Engineer: The binder covers a mostly helical surface, with basic and aromatic side chains, on the Nitrosopumilus output domain-containing protein from Ignicoccus.

The target sequence is MPKYPDFLRQVFNVVIAEHQNEIGSRLASDLRRMVWTAESKFKFNSFEVEDPREGLKKYFETEFAEVLKLLKPYKNVVEDLIEKVEEYYGKELAEILREKYKKIVSKEN

The starting 90-residue minibinder is QIYLDVKNAIENATILKELIEKKYTPKNRKEFIEELEYFLEFLGDNLGKLKKEVKKLIKDLKKNKKDPKKALKKFKKAIEEAKEEYKKNQ

In silico complex, binder last:
Amino acid sequence: MPKYPDFLRQVFNVVIAEHQNEIGSRLASDLRRMVWTAESKFKFNSFEVEDPREGLKKYFETEFAEVLKLLKPYKNVVEDLIEKVEEYYGKELAEILREKYKKIVSKEN
Amino acid sequence: QIYLDVKNAIENATILKELIEKKYTPKNRKEFIEELEYFLEFLGDNLGKLKKEVKKLIKDLKKNKKDPKKALKKFKKAIEEAKEEYKKNQ
């Protein structure tokens, strides 16, 4: 099971690479950097949190939301990411991510 | 080695600077050094001045400094200069 740095940079970069032709090289490059900075914010905002699951919940509800906003038109990319989160971290964290994306899509106005 | 493009290098540097300003303590010094060392791997020679200031910041943090404000001021200046150069080339 991947740890925080490996999950955020390694797994997400695989998903981006699988979809790079669809989303284009410009957006793929921006997303890789945004995931990097979101991971950095999570790491240092959660540095003294004793339960990694609480830190990851906070990350998906806050820092990772900016990544999801850029992925608004790319539901298939987000679905693949949610599947990876479910596989590695379970249904609860995957559903937090899914609900956050639904709110982003429905609140665009 | 695939380097960050100029825009994303500037944005990553800006976020790292802000994180150090807001979150640095002696307890997380090693983690910031590691994050900066990783960032350094993705800076090409076209960002040589920024790269140089990142190296200086790493060196200062390795000296176990309690307050990195002086090194951060120089890092901030390098970020602003990179931003101006980027805008000039647009």

Analyst: All the structures and binding effects here are computed, not measured.

Engineer: Each round alters the best design so far; changed residues are the binder's, and their partners are the target's. First comes isoleucine in place of Asn12, which sits in helix 1 against Arg33, Trp36 and Thr37. What's the effect?

Analyst: Neutral, as predicted, so the starting design stays. Isoleucine keeps the target's Arg33 and Trp36 but loses Thr37. This spot apparently tolerates either a polar or a nonpolar side chain.

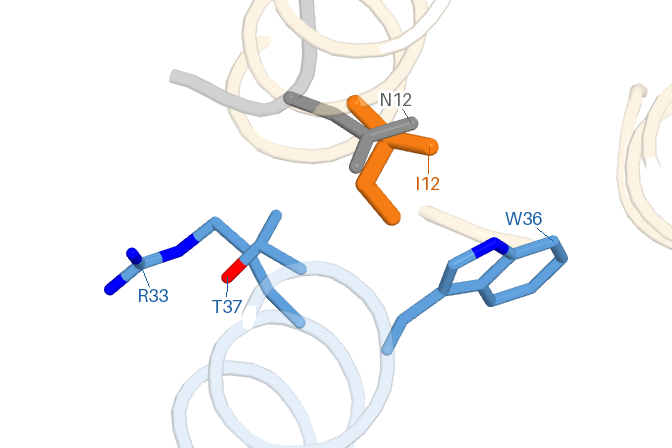
Isoleucine in place of Asn12 by the target's Arg33, Trp36 and Thr37, with the old side chain gray, the new orange and target residues blue. Only one of the repeated predictions is pictured each time, with dashes for its possible hydrogen bonds; the discussion ignores those that don't recur across predictions.

Engineer: Next is asparagine in place of Leu4, proline for Asp5, lysine for Asn8 and phenylalanine for Leu16. Leu4 rests on Arg33, Asp5 pairs with Arg26, Asn8 hydrogen-bonds to Ser29, Asp30 and Arg33, and Leu16 grazes Ser40. What does that do to binding?

Analyst: It weakens predicted binding greatly, leaving no reliable pose. Removing a salt bridge while bringing lysine near the target's Arg33 may be responsible.

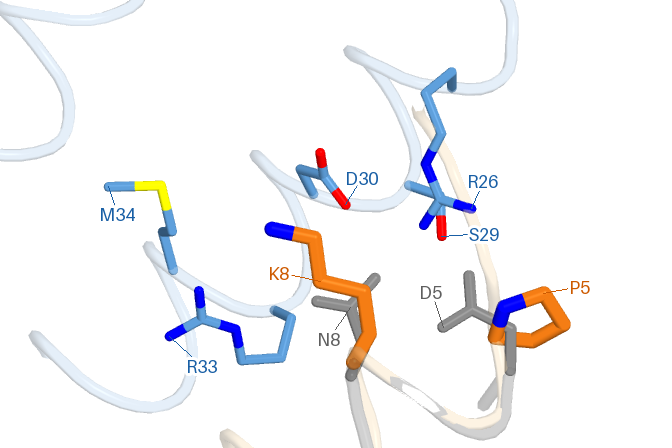
Lys8 and Pro5, overlaid on the earlier pose, near the target's Arg26, Asp30 and Arg33.

Engineer: What happens with lysine in place of Leu4, serine for Asn8, aspartate for Asn28 and arginine for Glu35? The first two touch Arg33. In helix 2, Asn28 meets Phe44 and Phe47, while Glu35 forms salt bridges with Arg9 and Lys43.

Analyst: Predicted binding gets far weaker, and the placement is uncertain. Arginine at 35 plausibly turns attraction into repulsion.

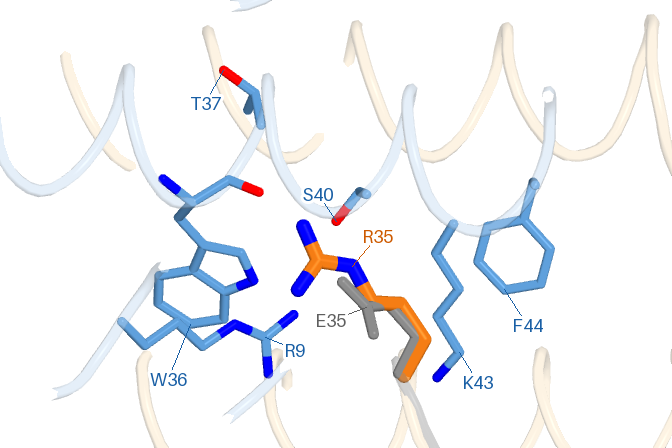
Arg35, overlaid on the earlier pose, near the target's Arg9 and Lys43.

Engineer: Take tyrosine in place of Ile2, isoleucine for Asn12, lysine for Asn28 and histidine for Glu31. Ile2 has no steady partner, Asn12 and Asn28 sit as before, and Glu31 touches Lys43, Phe44 and Phe47. Is this a worse binder?

Analyst: No, it's predicted to bind better, and all four changes carry forward. His31 lies against the target's Phe44 and Phe47, and the binder's Lys27 and Lys28 touch Phe47. Tyr2 finds no lasting partner. Histidine's ring may suit that aromatic patch, but no single change can take the credit.

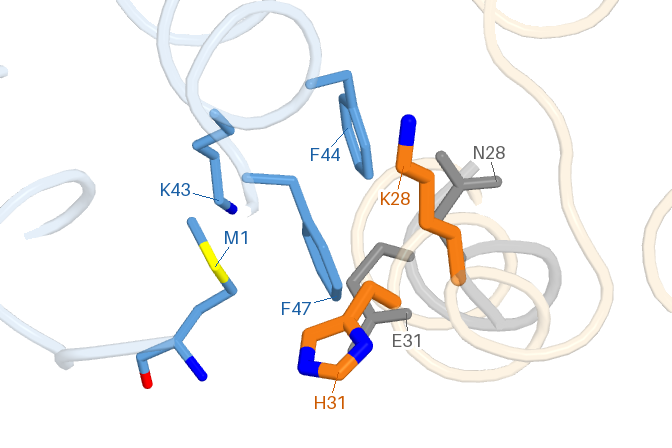
His31 and Lys28 near the target's Phe44 and Phe47.

Engineer: Briefly, what's expected from valine in place of Ile12, tyrosine for Lys28, aspartate for His31 and asparagine for Phe42? Ile12 and Phe42 touch Trp36, and the other two touch Phe47.

Analyst: They're expected to diminish binding. Asp31 gains a salt bridge to the target's Lys3 and Tyr28 reaches its Met1, but the binder's Lys27 loses Phe47 and a salt bridge to Glu48. Smaller side chains may also cover the target's Trp36 less well.

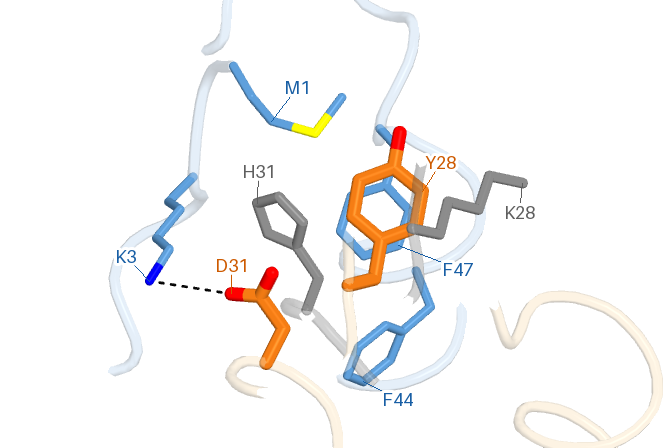
Asp31 and Tyr28 near the target's Met1, Lys3, Phe44 and Phe47.

Engineer: Now aspartate in place of Asn8, glutamate for Ile15, valine for Lys28 and tryptophan for Phe32. Asn8 bonds to Ser29 and Arg33, Ile15 touches Thr37 and Lys41, Lys28 meets Phe47, and Phe32 meets Phe44. What's the effect?

Analyst: Strongly negative, by prediction, with no dependable pose. Aspartate lacks asparagine's hydrogen-bond donor, and tryptophan may crowd the target's Phe44.

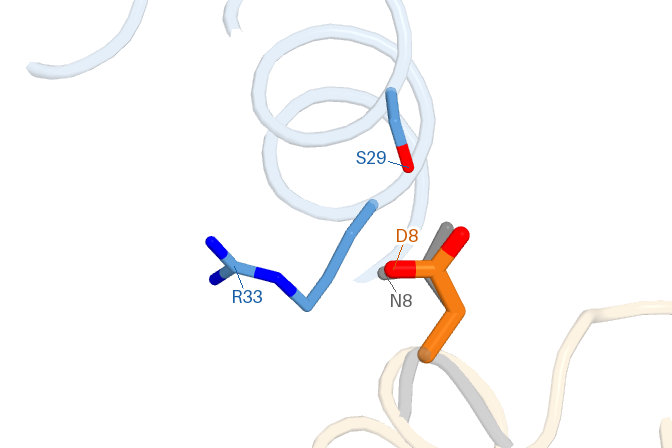
Asp8, overlaid on the earlier pose, near the target's Ser29 and Arg33.

Engineer: Consider isoleucine in place of Leu4, methionine for Leu19, leucine for Lys27 and tyrosine for Phe42. Leu4 and Phe42 touch Trp36, Leu19 lies against Ser40, Lys41 and Phe44, and Lys27 pairs with Glu48. What does this do?

Analyst: It weakens computed binding sharply, and no clear pose emerges. Three changes are conservative, so losing the binder's Lys27 charge is one suspect.

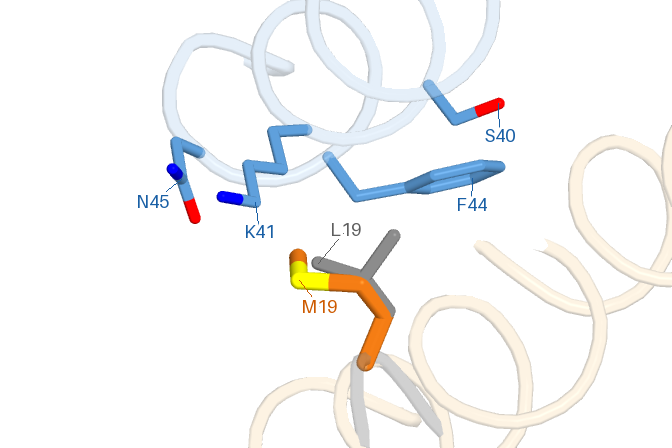
Met19, overlaid on the earlier pose, near the target's Ser40, Lys41 and Phe44.

Engineer: What happens with threonine in place of Lys28, valine for His31, serine for Glu35 and glutamine for Tyr38? The first two touch Phe47, Glu35 pairs with Arg9 and Lys43, and Tyr38 rests on Arg9 and Trp36.

Analyst: Modelled binding gets much weaker, without a trustworthy pose. Helix 2 gives up its Glu35 charge and two rings, which probably costs both attraction and packing.

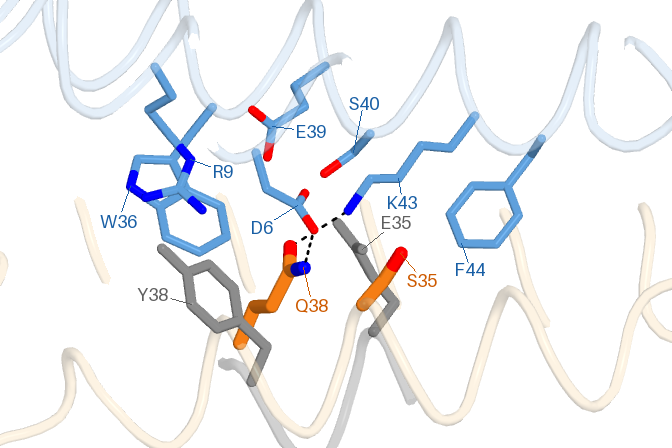
Gln38 and Ser35 near the target's Arg9, Trp36 and Lys43.

Engineer: Suppose we use proline in place of Lys7, serine for Lys23, lysine for Tyr38 and valine for Phe39. Lys7 is near Arg26, Lys23 touches Asn45, and both aromatics touch Trp36. Is that a worse binder?

Analyst: Yes, it's predicted to bind far worse, and its position is unresolved. Proline may disturb helix 1, and the target's Trp36 would lose two aromatic neighbors.

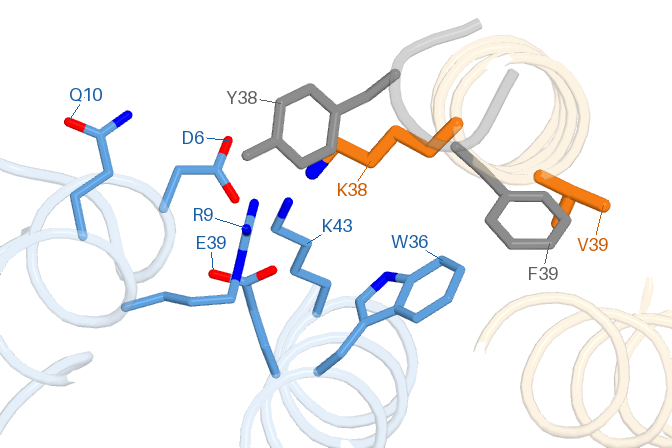
Lys38 and Val39 near the target's Arg9 and Trp36.

Engineer: What's the expected effect of threonine in place of Ile15, which touches Thr37 and Lys41?

Analyst: It's expected to enhance binding, and it carries forward. Threonine keeps both partners, and a smaller, polar group may suit them better. The binder's Asp5 gains a salt bridge to the target's Arg26 and Ile12 reaches Thr37, though Glu35 and Tyr38 lose the target's Arg9.

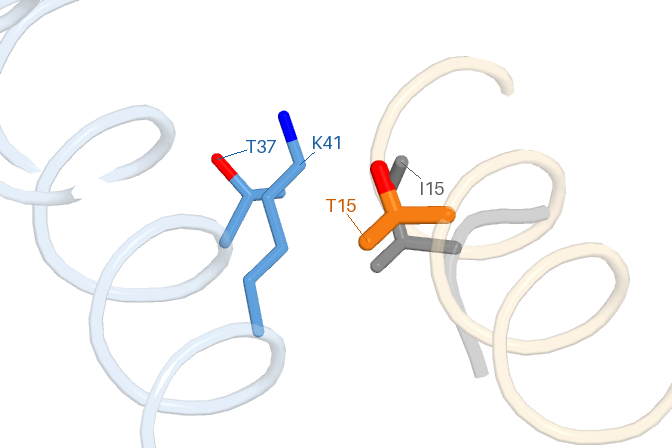
Threonine in place of Ile15 beside the target's Thr37 and Lys41.

Engineer: Next is leucine in place of Ile12, glutamine for Leu19, phenylalanine for Lys27 and tyrosine for Glu35. Ile12 touches Arg33, Trp36 and Thr37, Leu19 touches Phe44, Lys27 pairs with Glu48, and Glu35 with Lys43. What's the effect?

Analyst: Very negative in the prediction, with no settled pose. Removing both charged partners and making position 19 polar could each contribute.

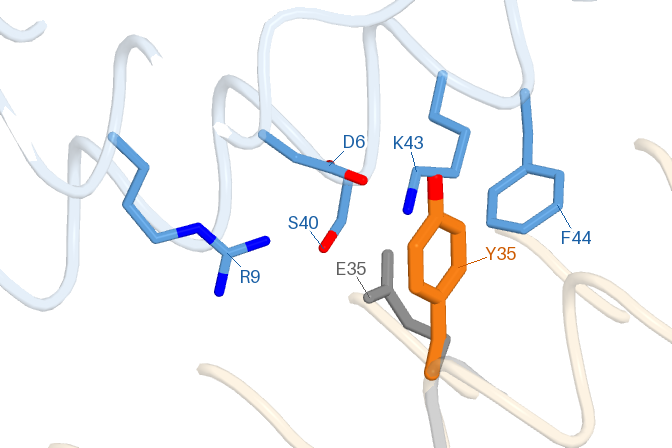
Tyr35, overlaid on the earlier pose, near the target's Ser40, Lys43 and Phe44.

Engineer: What does leucine in place of Lys7 do, with arginine for Glu11, methionine for Lys27 and lysine for Phe32? Lys7 is near Arg26 and Arg33, Glu11 rests on Arg33, Lys27 pairs with Glu48, and Phe32 meets Phe44.

Analyst: That weakens predicted binding severely and leaves the pose in doubt. Leucine removes one like-charge pairing, but arginine probably creates another with the target's Arg33.

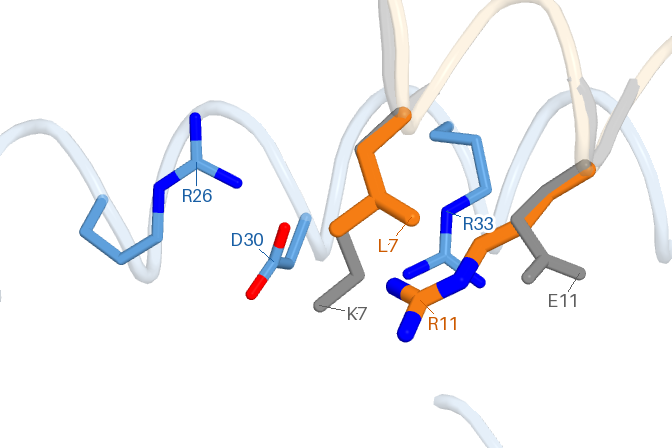
Arg11 and Leu7, overlaid on the earlier pose, near the target's Arg26 and Arg33.

Engineer: What happens with asparagine in place of Asp5, leucine for Ile12, phenylalanine for Leu19 and tyrosine for Phe39? Asp5 bonds to Arg26 and Ser29, Ile12 and Phe39 touch Trp36, and Leu19 meets Ser40, Lys41 and Phe44.

Analyst: Computed binding gets far weaker, with no convincing pose. Asparagine cannot form a salt bridge, and phenylalanine may be too bulky at 19.

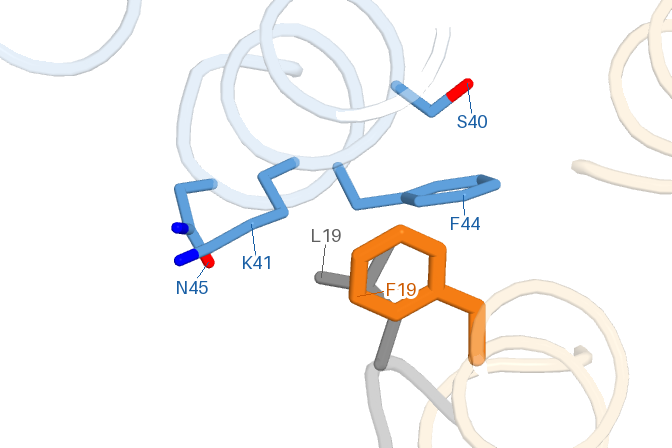
Phe19 near the target's Ser40, Lys41 and Phe44.

Engineer: Take serine in place of Asn8, which hydrogen-bonds to Arg33 and to Ser29, including its backbone. Is this a worse binder?

Analyst: Yes, it's predicted to bind worse. Serine still touches the target's Arg33 but loses those hydrogen bonds, probably because it is too short. The binder's Asp5 also loses its salt bridge to the target's Arg26.

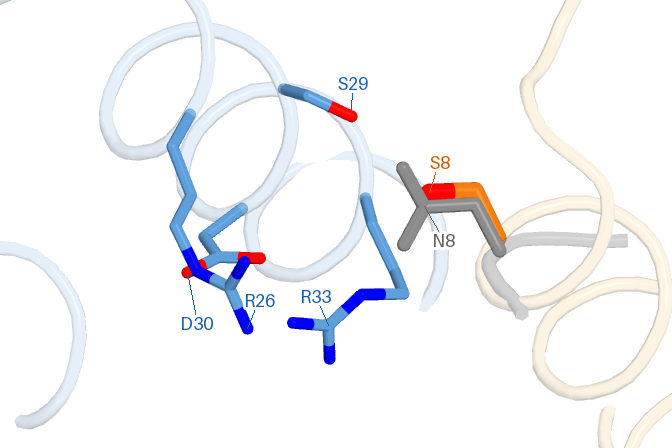
Serine in place of Asn8 near the target's Ser29 and Arg33.

Engineer: What's expected from valine in place of Leu4, threonine for Asp5, leucine for Glu11 and phenylalanine for Lys28? Leu4 touches Trp36, Asp5 bonds to Arg26 and Ser29, Glu11 meets Arg33, and Lys28 meets Phe44 and Phe47.

Analyst: They're expected to diminish binding greatly. Val4 and Thr5 only brush the target's Trp36 and Ser29, and the Arg26 salt bridge is gone. Leu11 keeps the target's Arg33, while Phe28 keeps only Phe47. The binder's N-terminal loop likely loses its grip.

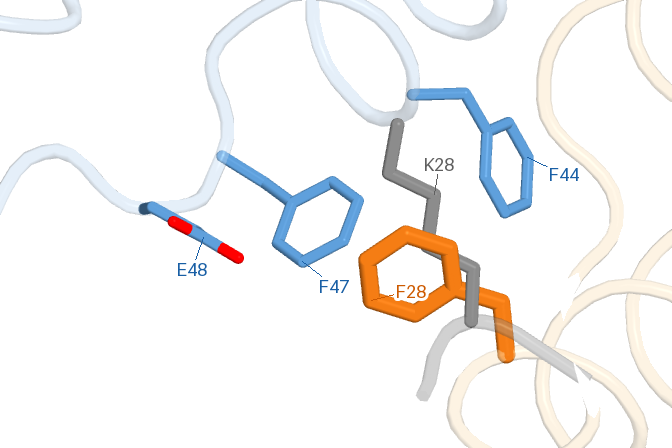
Phe28 near the target's Phe44, Phe47 and Glu48.

Engineer: What's the effect of phenylalanine in place of Thr15, which touches Thr37 and Lys41?

Analyst: Strongly negative, as modelled. The ring keeps both and adds the target's Ser40, yet the binder's Leu4 loses Trp36 and Asp5 loses Arg26. Its bulk may shift the binder, which fits threonine also outdoing isoleucine here.

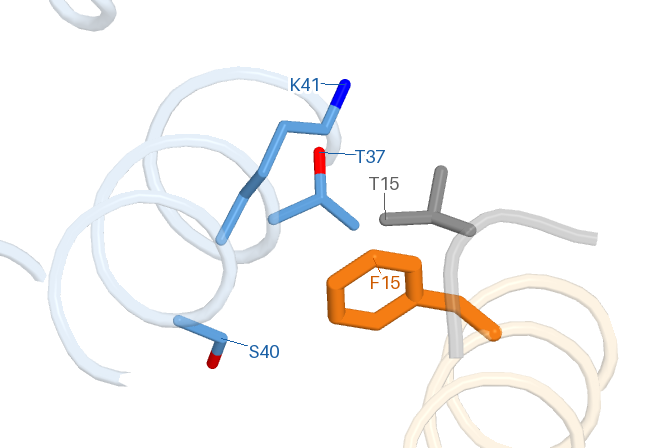
Phenylalanine in place of Thr15 by the target's Thr37, Ser40 and Lys41.

Engineer: What does glutamate in place of Asn8 do, with glutamine for Thr15, tryptophan for Lys27 and leucine for Glu35? Asn8 bonds to Ser29 and Arg33, Thr15 touches Thr37 and Lys41, Lys27 pairs with Glu48, and Glu35 with Lys43.

Analyst: It weakens predicted binding drastically, and no credible pose remains. Losing salt-bridge partners along with asparagine's amide is a likely cause.

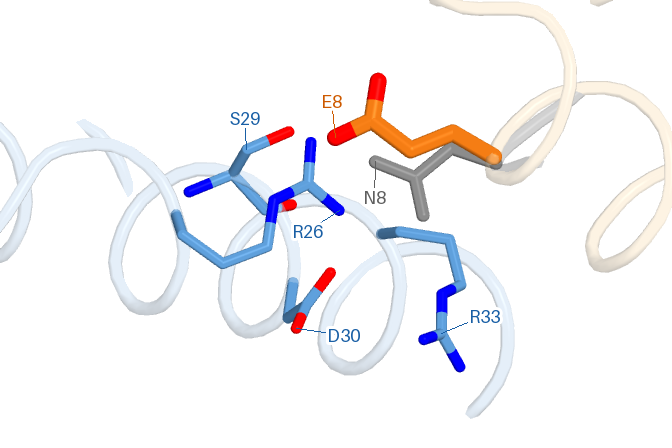
Glu8, overlaid on the earlier pose, near the target's Ser29, Asp30 and Arg33.

Engineer: Which design is best overall?

Analyst: The one with Tyr2, Ile12, Thr15, Lys28 and His31. It has a confidently modelled interface and far better predicted binding than the start.

Its sequence is QYYLDVKNAIEIATTLKELIEKKYTPKKRKHFIEELEYFLEFLGDNLGKLKKEVKKLIKDLKKNKKDPKKALKKFKKAIEEAKEEYKKNQ

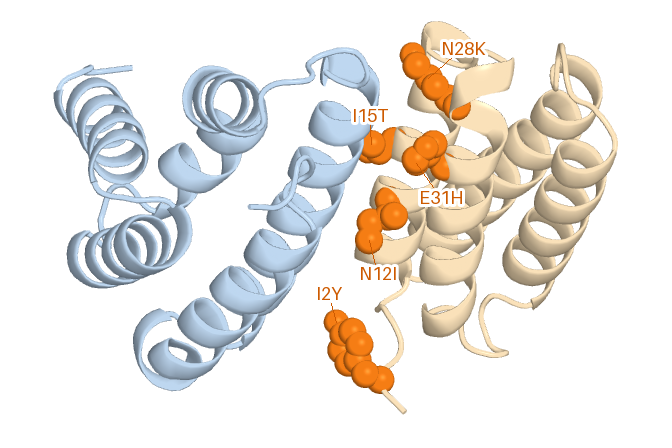
The whole final complex, target pale blue and binder pale orange, with side chains that differ from the start as orange spheres.

Engineer: What does this target want from a binder?

Analyst: The predictions favor a small, polar threonine at binder position 15 and asparagine at 8, hydrogen-bonding to the target's Ser29 and Arg33. Single changes support both.

The rest is inferred from contacts and grouped changes. The binder's acidic Asp5 and Glu35 pair with the target's Arg26 and Lys43, and its basic Lys27 with Glu48. Its Leu4, Ile12, Tyr38, Phe39 and Phe42 give the target's Trp36 nonpolar cover, while Leu19, Lys28, His31 and Phe32 pack against the target's Phe44 and Phe47 patch.

The predictions argue against bulk at 15, shortening Asn8, removing those salt bridges or aromatic rings, and adding positive charge opposite the target's arginines.